# Side-chain changes in a minibinder for an Acinetobacter tetratricopeptide repeat protein

The target is a tetratricopeptide repeat protein from an unclassified Acinetobacter.

Target sequence: MLKPKSVGLGNLVAINNLADKYEYGLDVPLDLDMAIELYQQVAGQVIVADLSLGRMYLEGRGVERDLASARKHLNVVLDARISRTDEMRVEAMQLIASFTEDNPLQQAQYFLKNARDYSIDQINDQIRKIDSFYI

Starting binder: MSRRRREAIERLREAGFEVEVDEDDENIITVEAPREAVDELAEELAEVPEDELEGIPELLFIYARIVQIALFPDEFPGYYDGEKVTDTIELR

The two are predicted to dock like this:
Amino acid sequence: MLKPKSVGLGNLVAINNLADKYEYGLDVPLDLDMAIELYQQVAGQVIVADLSLGRMYLEGRGVERDLASARKHLNVVLDARISRTDEMRVEAMQLIASFTEDNPLQQAQYFLKNARDYSIDQINDQIRKIDSFYI
Amino acid sequence: MSRRRREAIERLREAGFEVEVDEDDENIITVEAPREAVDELAEELAEVPEDELEGIPELLFIYARIVQIALFPDEFPGYYDGEKVTDTIELR
């Protein structure tokens, strides 16, 4: 059952904040299942929730580790119309880059297809990974 | 110079890059490319299958350096003259 659209933005941020409280046990008992359920309600609309889910799938925190799901959520952050230097975009790129040790070919392929979306620092990180892996 | 490195240089030249290997140190490569050649290489590399990328590390490294200058020319003074991107790159 969907909530009314006119209350969505404020309520969506509040849902994300509640998910964060359950994820870290802040003022409520820690409950990763509840945190994930709440993040999933707002993912795609509150991009910080996608960043949180991306981390949780990457770490296997409250869910089984699933790199494909992690990448899907982190890509929502990367596709957002925010500054290339925004802290969320930088973190999403760093988290995807950690797949270099797990799947470096996918990381390189993603960079080749999406270089226009990288910041100067993110390209520097990709250059270092390419250099350290093959050269 | 390795076969892999020679093939990378050939592919760069085919895309329109000018490539010069230093006479005293074969690990030092100077590349020069107009934006059109950088765009051509980008389109070519985007089509490389994932399982073939392991075989072209030099090409990936050189492209990453060059595309960075092309995307951020004001941050790399002296590397872009308004028409061409130039970089001197030490390969391992």

All structures and binding outcomes here are predictions from a modeled interface, not measurements.

## The binder loop beside target Ile120

Step 1 tests L45Y + F76Y. Predicted verdict: a large loss against the starting design. Binder Leu45, in helix 2, rests on target Leu112, while loop residue Phe76 lies against target Ile120. The variant cannot be placed reliably on the target. Both mutations add bulk and a hydroxyl at a hydrophobic contact, and either could be responsible.

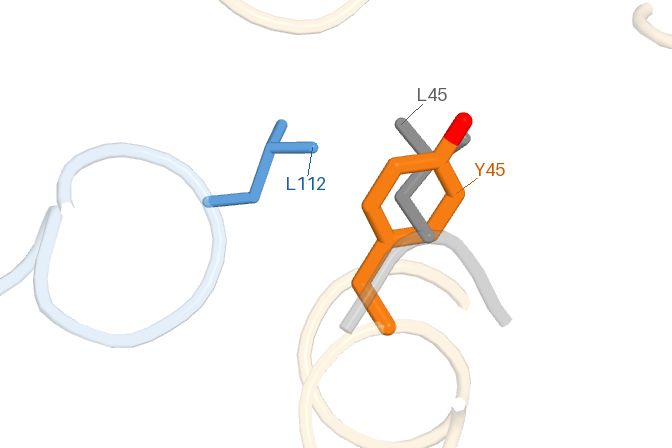
L45Y near target Leu112, laid onto the earlier pose, with the old side chain gray, the new one orange and target residues blue. In every panel, a dashed line is a polar contact in that particular model; the text counts only contacts that most of the models share.

Step 2 makes F72W + F76L, and the complex is predicted to be much looser than with the starting design. Binder Phe72 sits against target Arg84, Ser119 and Ile120. No dependable binding mode emerges for the variant. Tryptophan may be too broad for that spot, or leucine may cover Ile120 less well than Phe76 does.

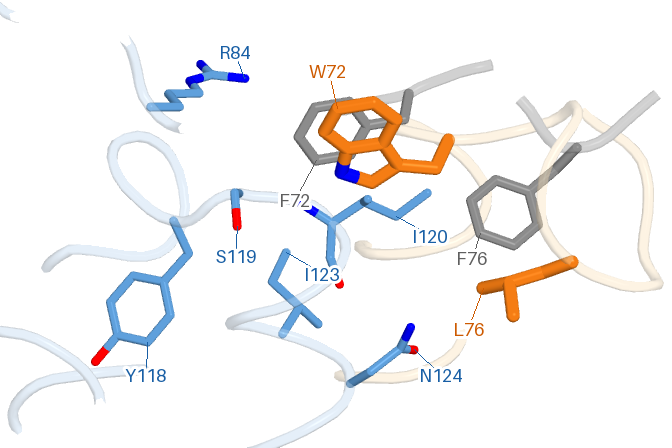
F72W + F76L laid onto the earlier pose, near target Arg84, Ser119 and Ile120.

In step 3, E54Q + F72Y improves predicted affinity, and both mutations are carried forward. Binder Tyr72 keeps the contacts with target Ser119 and Ile120, gives up Arg84, and gains a hydrogen bond to the backbone of target Tyr118. In helix 3, binder Gln54 touches target Phe133, whereas the glutamate touched Leu105. Binder Phe61 and Leu71 lose touch with target Asp131 and Ala115, respectively. Tyrosine plausibly helps by adding a polar anchor while keeping the ring, though its share cannot be separated from that of Gln54.

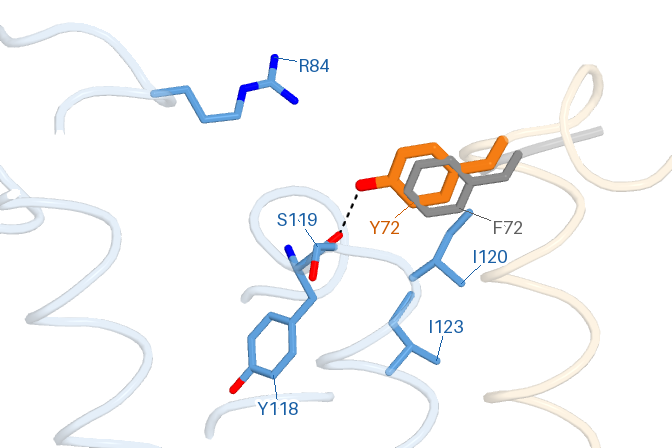
F72Y with target Arg84, Tyr118, Ser119 and Ile120.

## Helix 4 and the target surface from Phe111 to Asn124

Step 4 tests Y63F + A64I. Predicted verdict: a large loss against the best design so far. In helix 4, binder Tyr63 contacts target Phe111 and Leu112, but Phe63 retains only Leu112. Ile64 keeps the alanine's partners, target Phe111 and Ile127, and also reaches Ala108. The binder shifts: its Leu45 and Ala46 form backbone hydrogen bonds to target Gln109, while its Leu53 leaves target Ala108 and Leu112. A larger residue at 64 may wedge the helices apart, or the missing hydroxyl at 63 may matter.

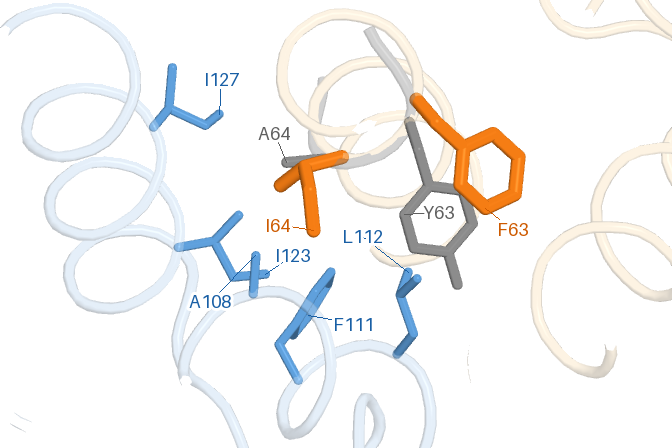
Y63F + A64I near target Ala108, Phe111, Leu112 and Ile127, with the old binder laid onto the new pose.

With E58I + L71E in step 5, the complex is likely far looser than with the best design so far. Binder Glu58 lies against target Tyr134, and Leu71 against target Arg116. Glutamate beside arginine might suggest a salt bridge, but the model finds no convincing complex. Leucine may suit the hydrocarbon part of the arginine better, and isoleucine at 58 also removes a polar group beside the tyrosine.

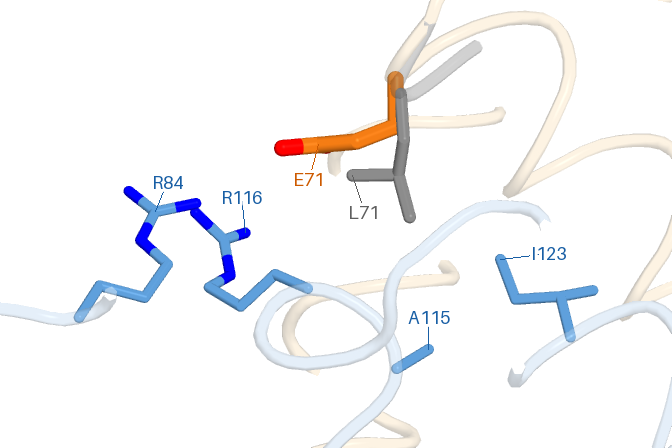
L71E laid onto the earlier pose, near target Ala115 and Arg116.

In step 6, R4L + L71F sharply diminishes predicted affinity. Binder Arg4, in helix 1, only grazes target Tyr134, and the variant's position on the target is uncertain. Phenylalanine keeps position 71 hydrophobic, so the Arg116 contact may need leucine's shape as well as its chemistry. An effect of R4L on the binder's own fold is also possible.

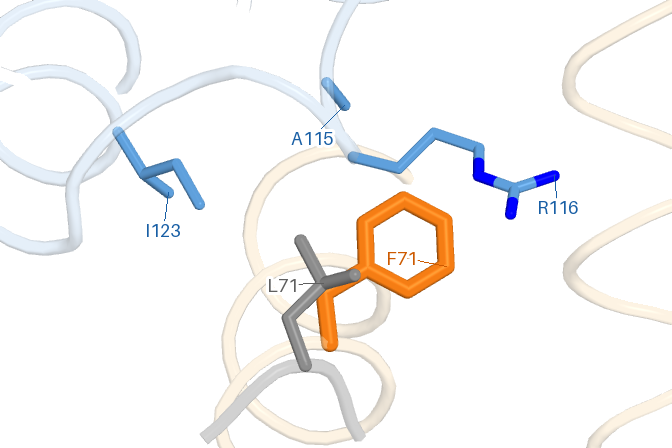
L71F with target Ala115, Arg116 and Ile123.

Step 7 tests Y63D + F76I. Predicted verdict: a large loss. The mutations remove the binder's ring against target Phe111 and Leu112 and its ring against target Ile120, and no trustworthy pose remains. A short, charged aspartate is probably costly to bury on such a hydrophobic surface, although F76I may contribute too.

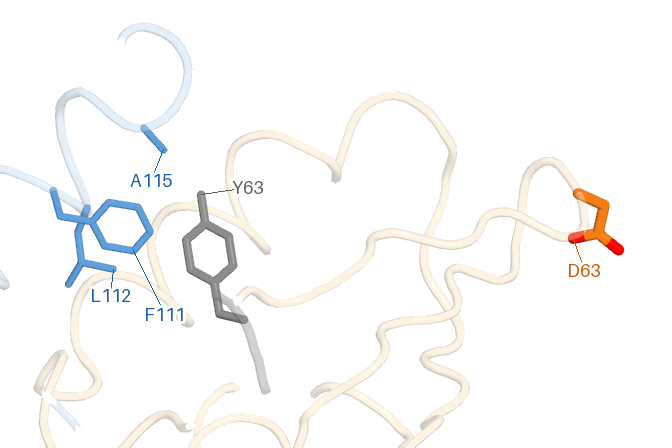
Y63D laid onto the earlier pose, near target Phe111, Leu112 and Ala115.

Step 8 makes E50D + Y63H, and the complex is expected to be much looser than with the best design so far. Binder Glu50, in helix 3, lies along target Leu105 and Gln106, while the shorter Asp50 merely brushes Gln106 and Gln109. Binder His63 keeps target Leu112 but loses Phe111. The pose shifts much as in step 4, and binder Gln54 also leaves target Phe133. Both shifted variants lack Tyr63, which suggests that its full side chain helps seat the binder.

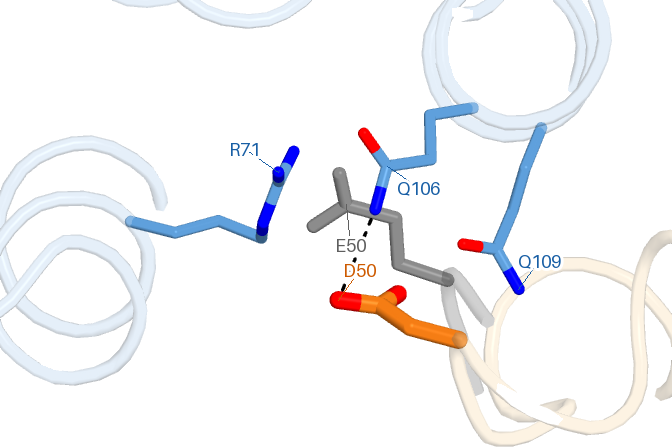
E50D near target Gln106 and Gln109, with the old binder laid onto the new pose.

In step 9, Q68L + F76V greatly lowers predicted affinity. Binder Gln68 touches target Ile123 and hydrogen-bonds to both Asn124 and the backbone of Ile120. Leucine's side chain can make neither bond, and valine offers target Ile120 less surface than Phe76 does. The variant has no well-defined placement. Tyrosine, leucine, isoleucine and valine at 76 have each appeared in a large loss, though always beside another mutation.

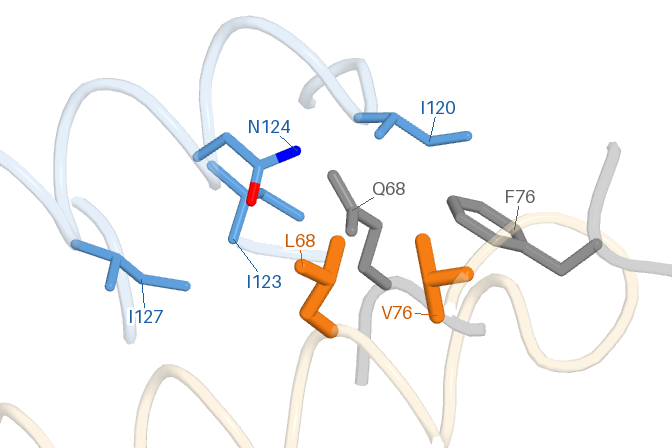
Q68L + F76V with target Ile120, Ile123, Asn124 and Ile127.

## The target's C-terminal helix and the interface rim

Step 10 tests F61Y + R65Y. Predicted verdict: a loss. Both helix 4 positions touch target Ile127 before and after the change. Binder Tyr61 additionally reaches target Ile130, and binder Ala46 picks up target Lys113. These contacts do not explain the decline, a reminder that touching more residues need not improve a design.

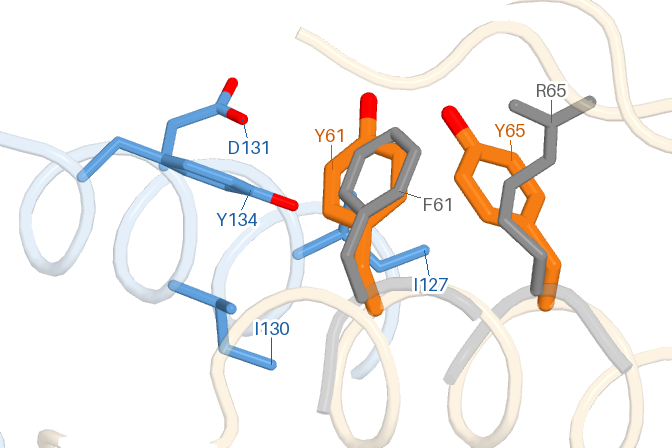
F61Y + R65Y with target Ile127, Ile130, Asp131 and Tyr134.

With A46V + E58Q in step 11, the complex is likely far looser than with the best design so far. Binder Ala46 only skims target Leu112 and Lys113, and Glu58 rests on target Tyr134. The variant cannot be positioned with any certainty. Branched valine is less favorable in a helix than alanine, and glutamine removes the charge at 58. Either could matter, but the old contacts say little about why.

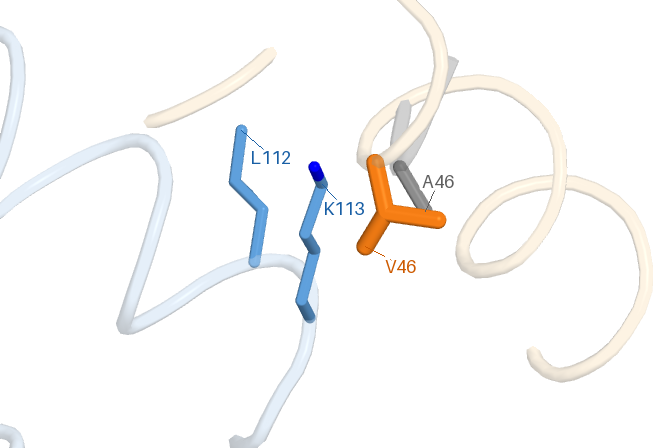
A46V laid onto the earlier pose, near target Leu112 and Lys113.

In step 12, E58D + D81R raises predicted affinity, and the pair joins E54Q + F72Y in the best design so far. Binder Asp58 keeps the glutamate's contact with target Tyr134 and adds hydrogen bonds to it through both backbone and side chain. Binder Phe61 also reaches target Ile130. Position 81, in a binder loop, has no lasting target contact as either aspartate or arginine. A short acid may meet Tyr134 better than glutamate, glutamine or isoleucine can, though an indirect effect of Arg81 cannot be excluded.

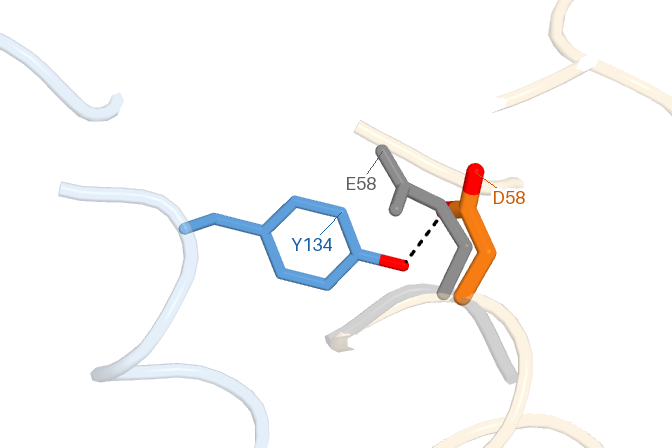
E58D beside target Tyr134, with the old binder laid onto the new pose.

Step 13 tests P57H + F61L. Predicted verdict: a large loss. Early in helix 4, binder Pro57 nestles against target Phe133 and Tyr134 and makes a backbone hydrogen bond to the latter. Binder Phe61 covers target Ile127 and Ile130. The variant yields no credible arrangement. Histidine gives up proline's compact, rigid shape, and leucine has less surface than phenylalanine, so either may undo this end of the interface.

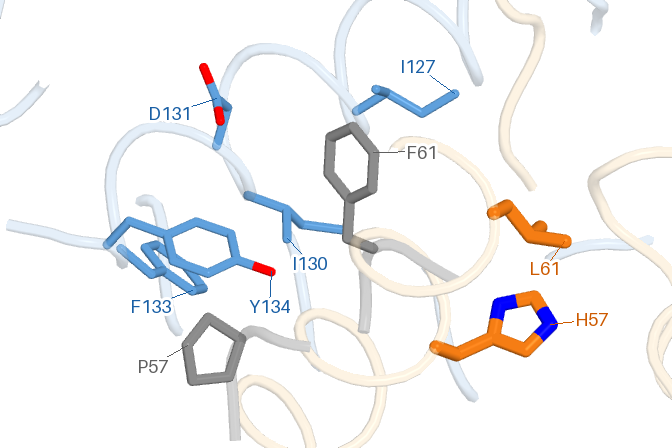
P57H + F61L laid onto the earlier pose, near target Ile127, Ile130, Phe133 and Tyr134.

## Helix 3 and the hydrophobic face of helix 4

Step 14 makes E50D + A64T, and the complex is predicted to be much looser than with the best design so far. In that design, binder Glu50 hydrogen-bonds to target Asn103 as well as touching Leu105 and Gln106, and Ala64 fits against target Phe111 and Ile127. The variant's binding mode is unresolved. Aspartate may be too short for the contacts at 50. Threonine, like isoleucine in step 4, branches close to the backbone, where there may be room only for a methyl group.

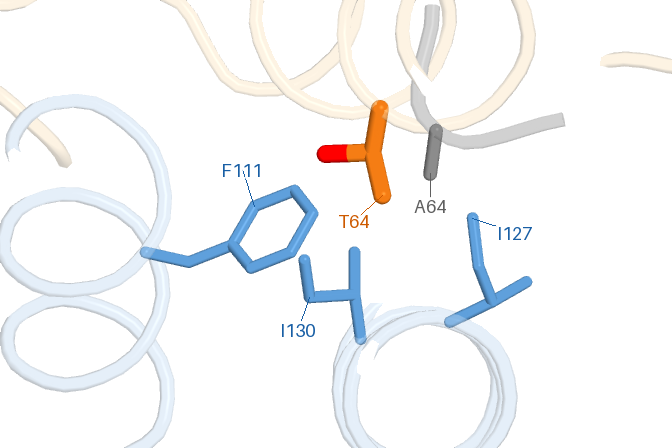
A64T with target Phe111, Ile127 and Ile130.

In step 15, E50R + L60K cuts predicted affinity steeply. Binder Leu60 sits among target Leu112, Ile130 and Phe133, and the model cannot settle on a pose for the variant. Burying lysine's charge among those hydrophobic residues is a likely cause. The charge reversal at binder position 50, beside target Asn103, may add to the cost.

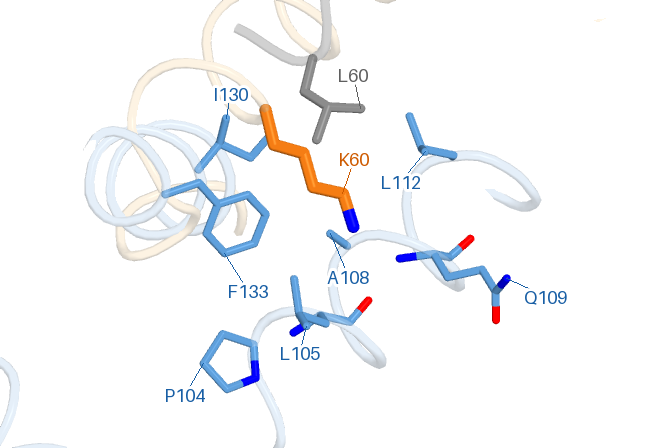
L60K laid onto the earlier pose, near target Leu112, Ile130 and Phe133.

Step 16 tests E50L + L91V. Predicted verdict: neutral, and the pair is not kept. Binder Leu50 loses the hydrogen bond to target Asn103 but lies against Leu105, Gln106 and Gln109. Binder position 91 only grazes target Tyr134, before and after. Elsewhere, binder Phe61 gains target Tyr134, Val48 loses its backbone bond to target Gln109, and Leu53 leaves target Leu112. The gains may offset the losses, and the acid at 50 appears dispensable in this pairing.

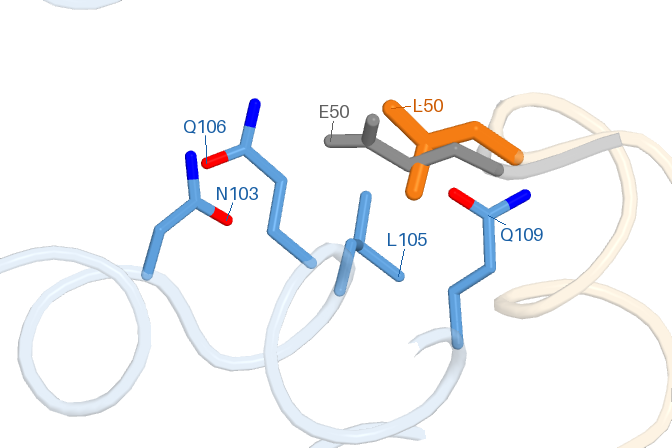
E50L with target Asn103, Leu105, Gln106 and Gln109.

With L60F + E75A in step 17, the complex is likely far looser than with the best design so far, and no reliable pose is found. Phenylalanine preserves the hydrophobic character of binder Leu60 but may overfill the space among target Leu112, Ile130 and Phe133. Alanine also trims away the side chain with which binder Glu75 leans on target Ile120, so the blame cannot be assigned.

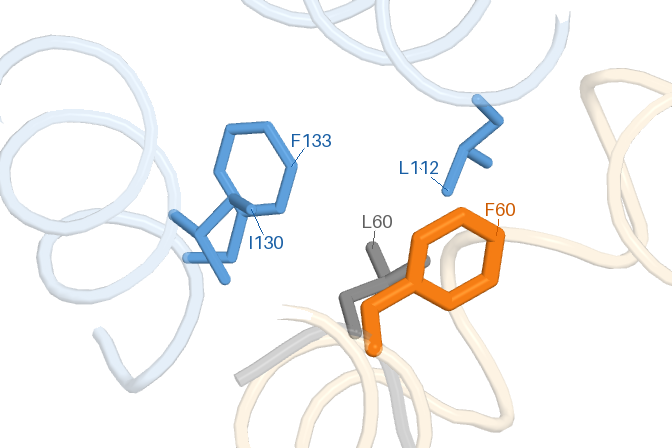
L60F laid onto the earlier pose, near target Leu112, Ile130 and Phe133.

## What this target wants from a binder

The overall best design comes from step 12 and carries E54Q + E58D + F72Y + D81R. Its interface is modeled with confidence, and it is predicted to bind far better than the starting design.

Final binder: MSRRRREAIERLREAGFEVEVDEDDENIITVEAPREAVDELAEELAEVPEDELQGIPDLLFIYARIVQIALYPDEFPGYYRGEKVTDTIELR

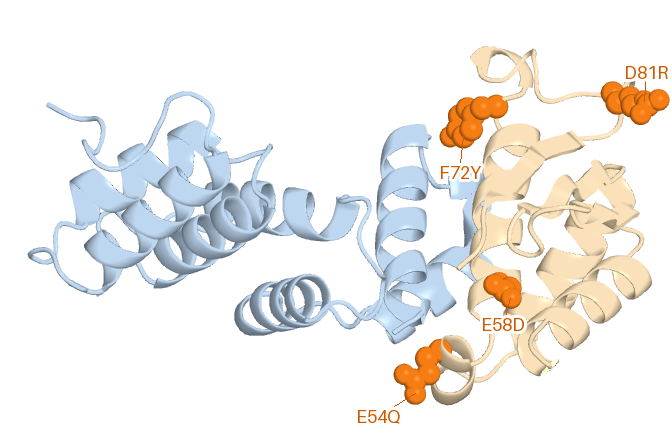
The whole final complex, with the target pale blue, the binder pale orange and side chains that differ from the start as orange spheres.

The predictions favor a closely fitted hydrophobic center, although paired mutations make each preference an inference. On the binder, Leu45, Leu53 and Leu60 gather around target Leu112. Binder Tyr63 spans target Phe111 and Leu112, Ala64 stays small against Phe111 and Ile127, and Phe61 covers Ile127 and Ile130. Binder Leu71 meets target Arg116, and Phe76 supplies a ring against target Ile120.

Around that center, the predictions favor well-placed polar groups. Binder Gln68 bonds to target Asn124 and the Ile120 backbone, and Tyr72 to the Tyr118 backbone. Binder Pro57 and the short Asp58 engage target Tyr134, while Arg92 keeps its salt bridge with target Asp131. Binder position 50 appears to accept glutamate or leucine.

The predictions disfavor charges at binder positions 60, 63 and 71, extra bulk at 60, 64 and 71, tryptophan at 72, aspartate at 50, and replacement of Tyr63, Gln68 or Phe76. Both predicted gains include a modest change that adds hydrogen bonding at an end of the interface and leaves the central side chains in place.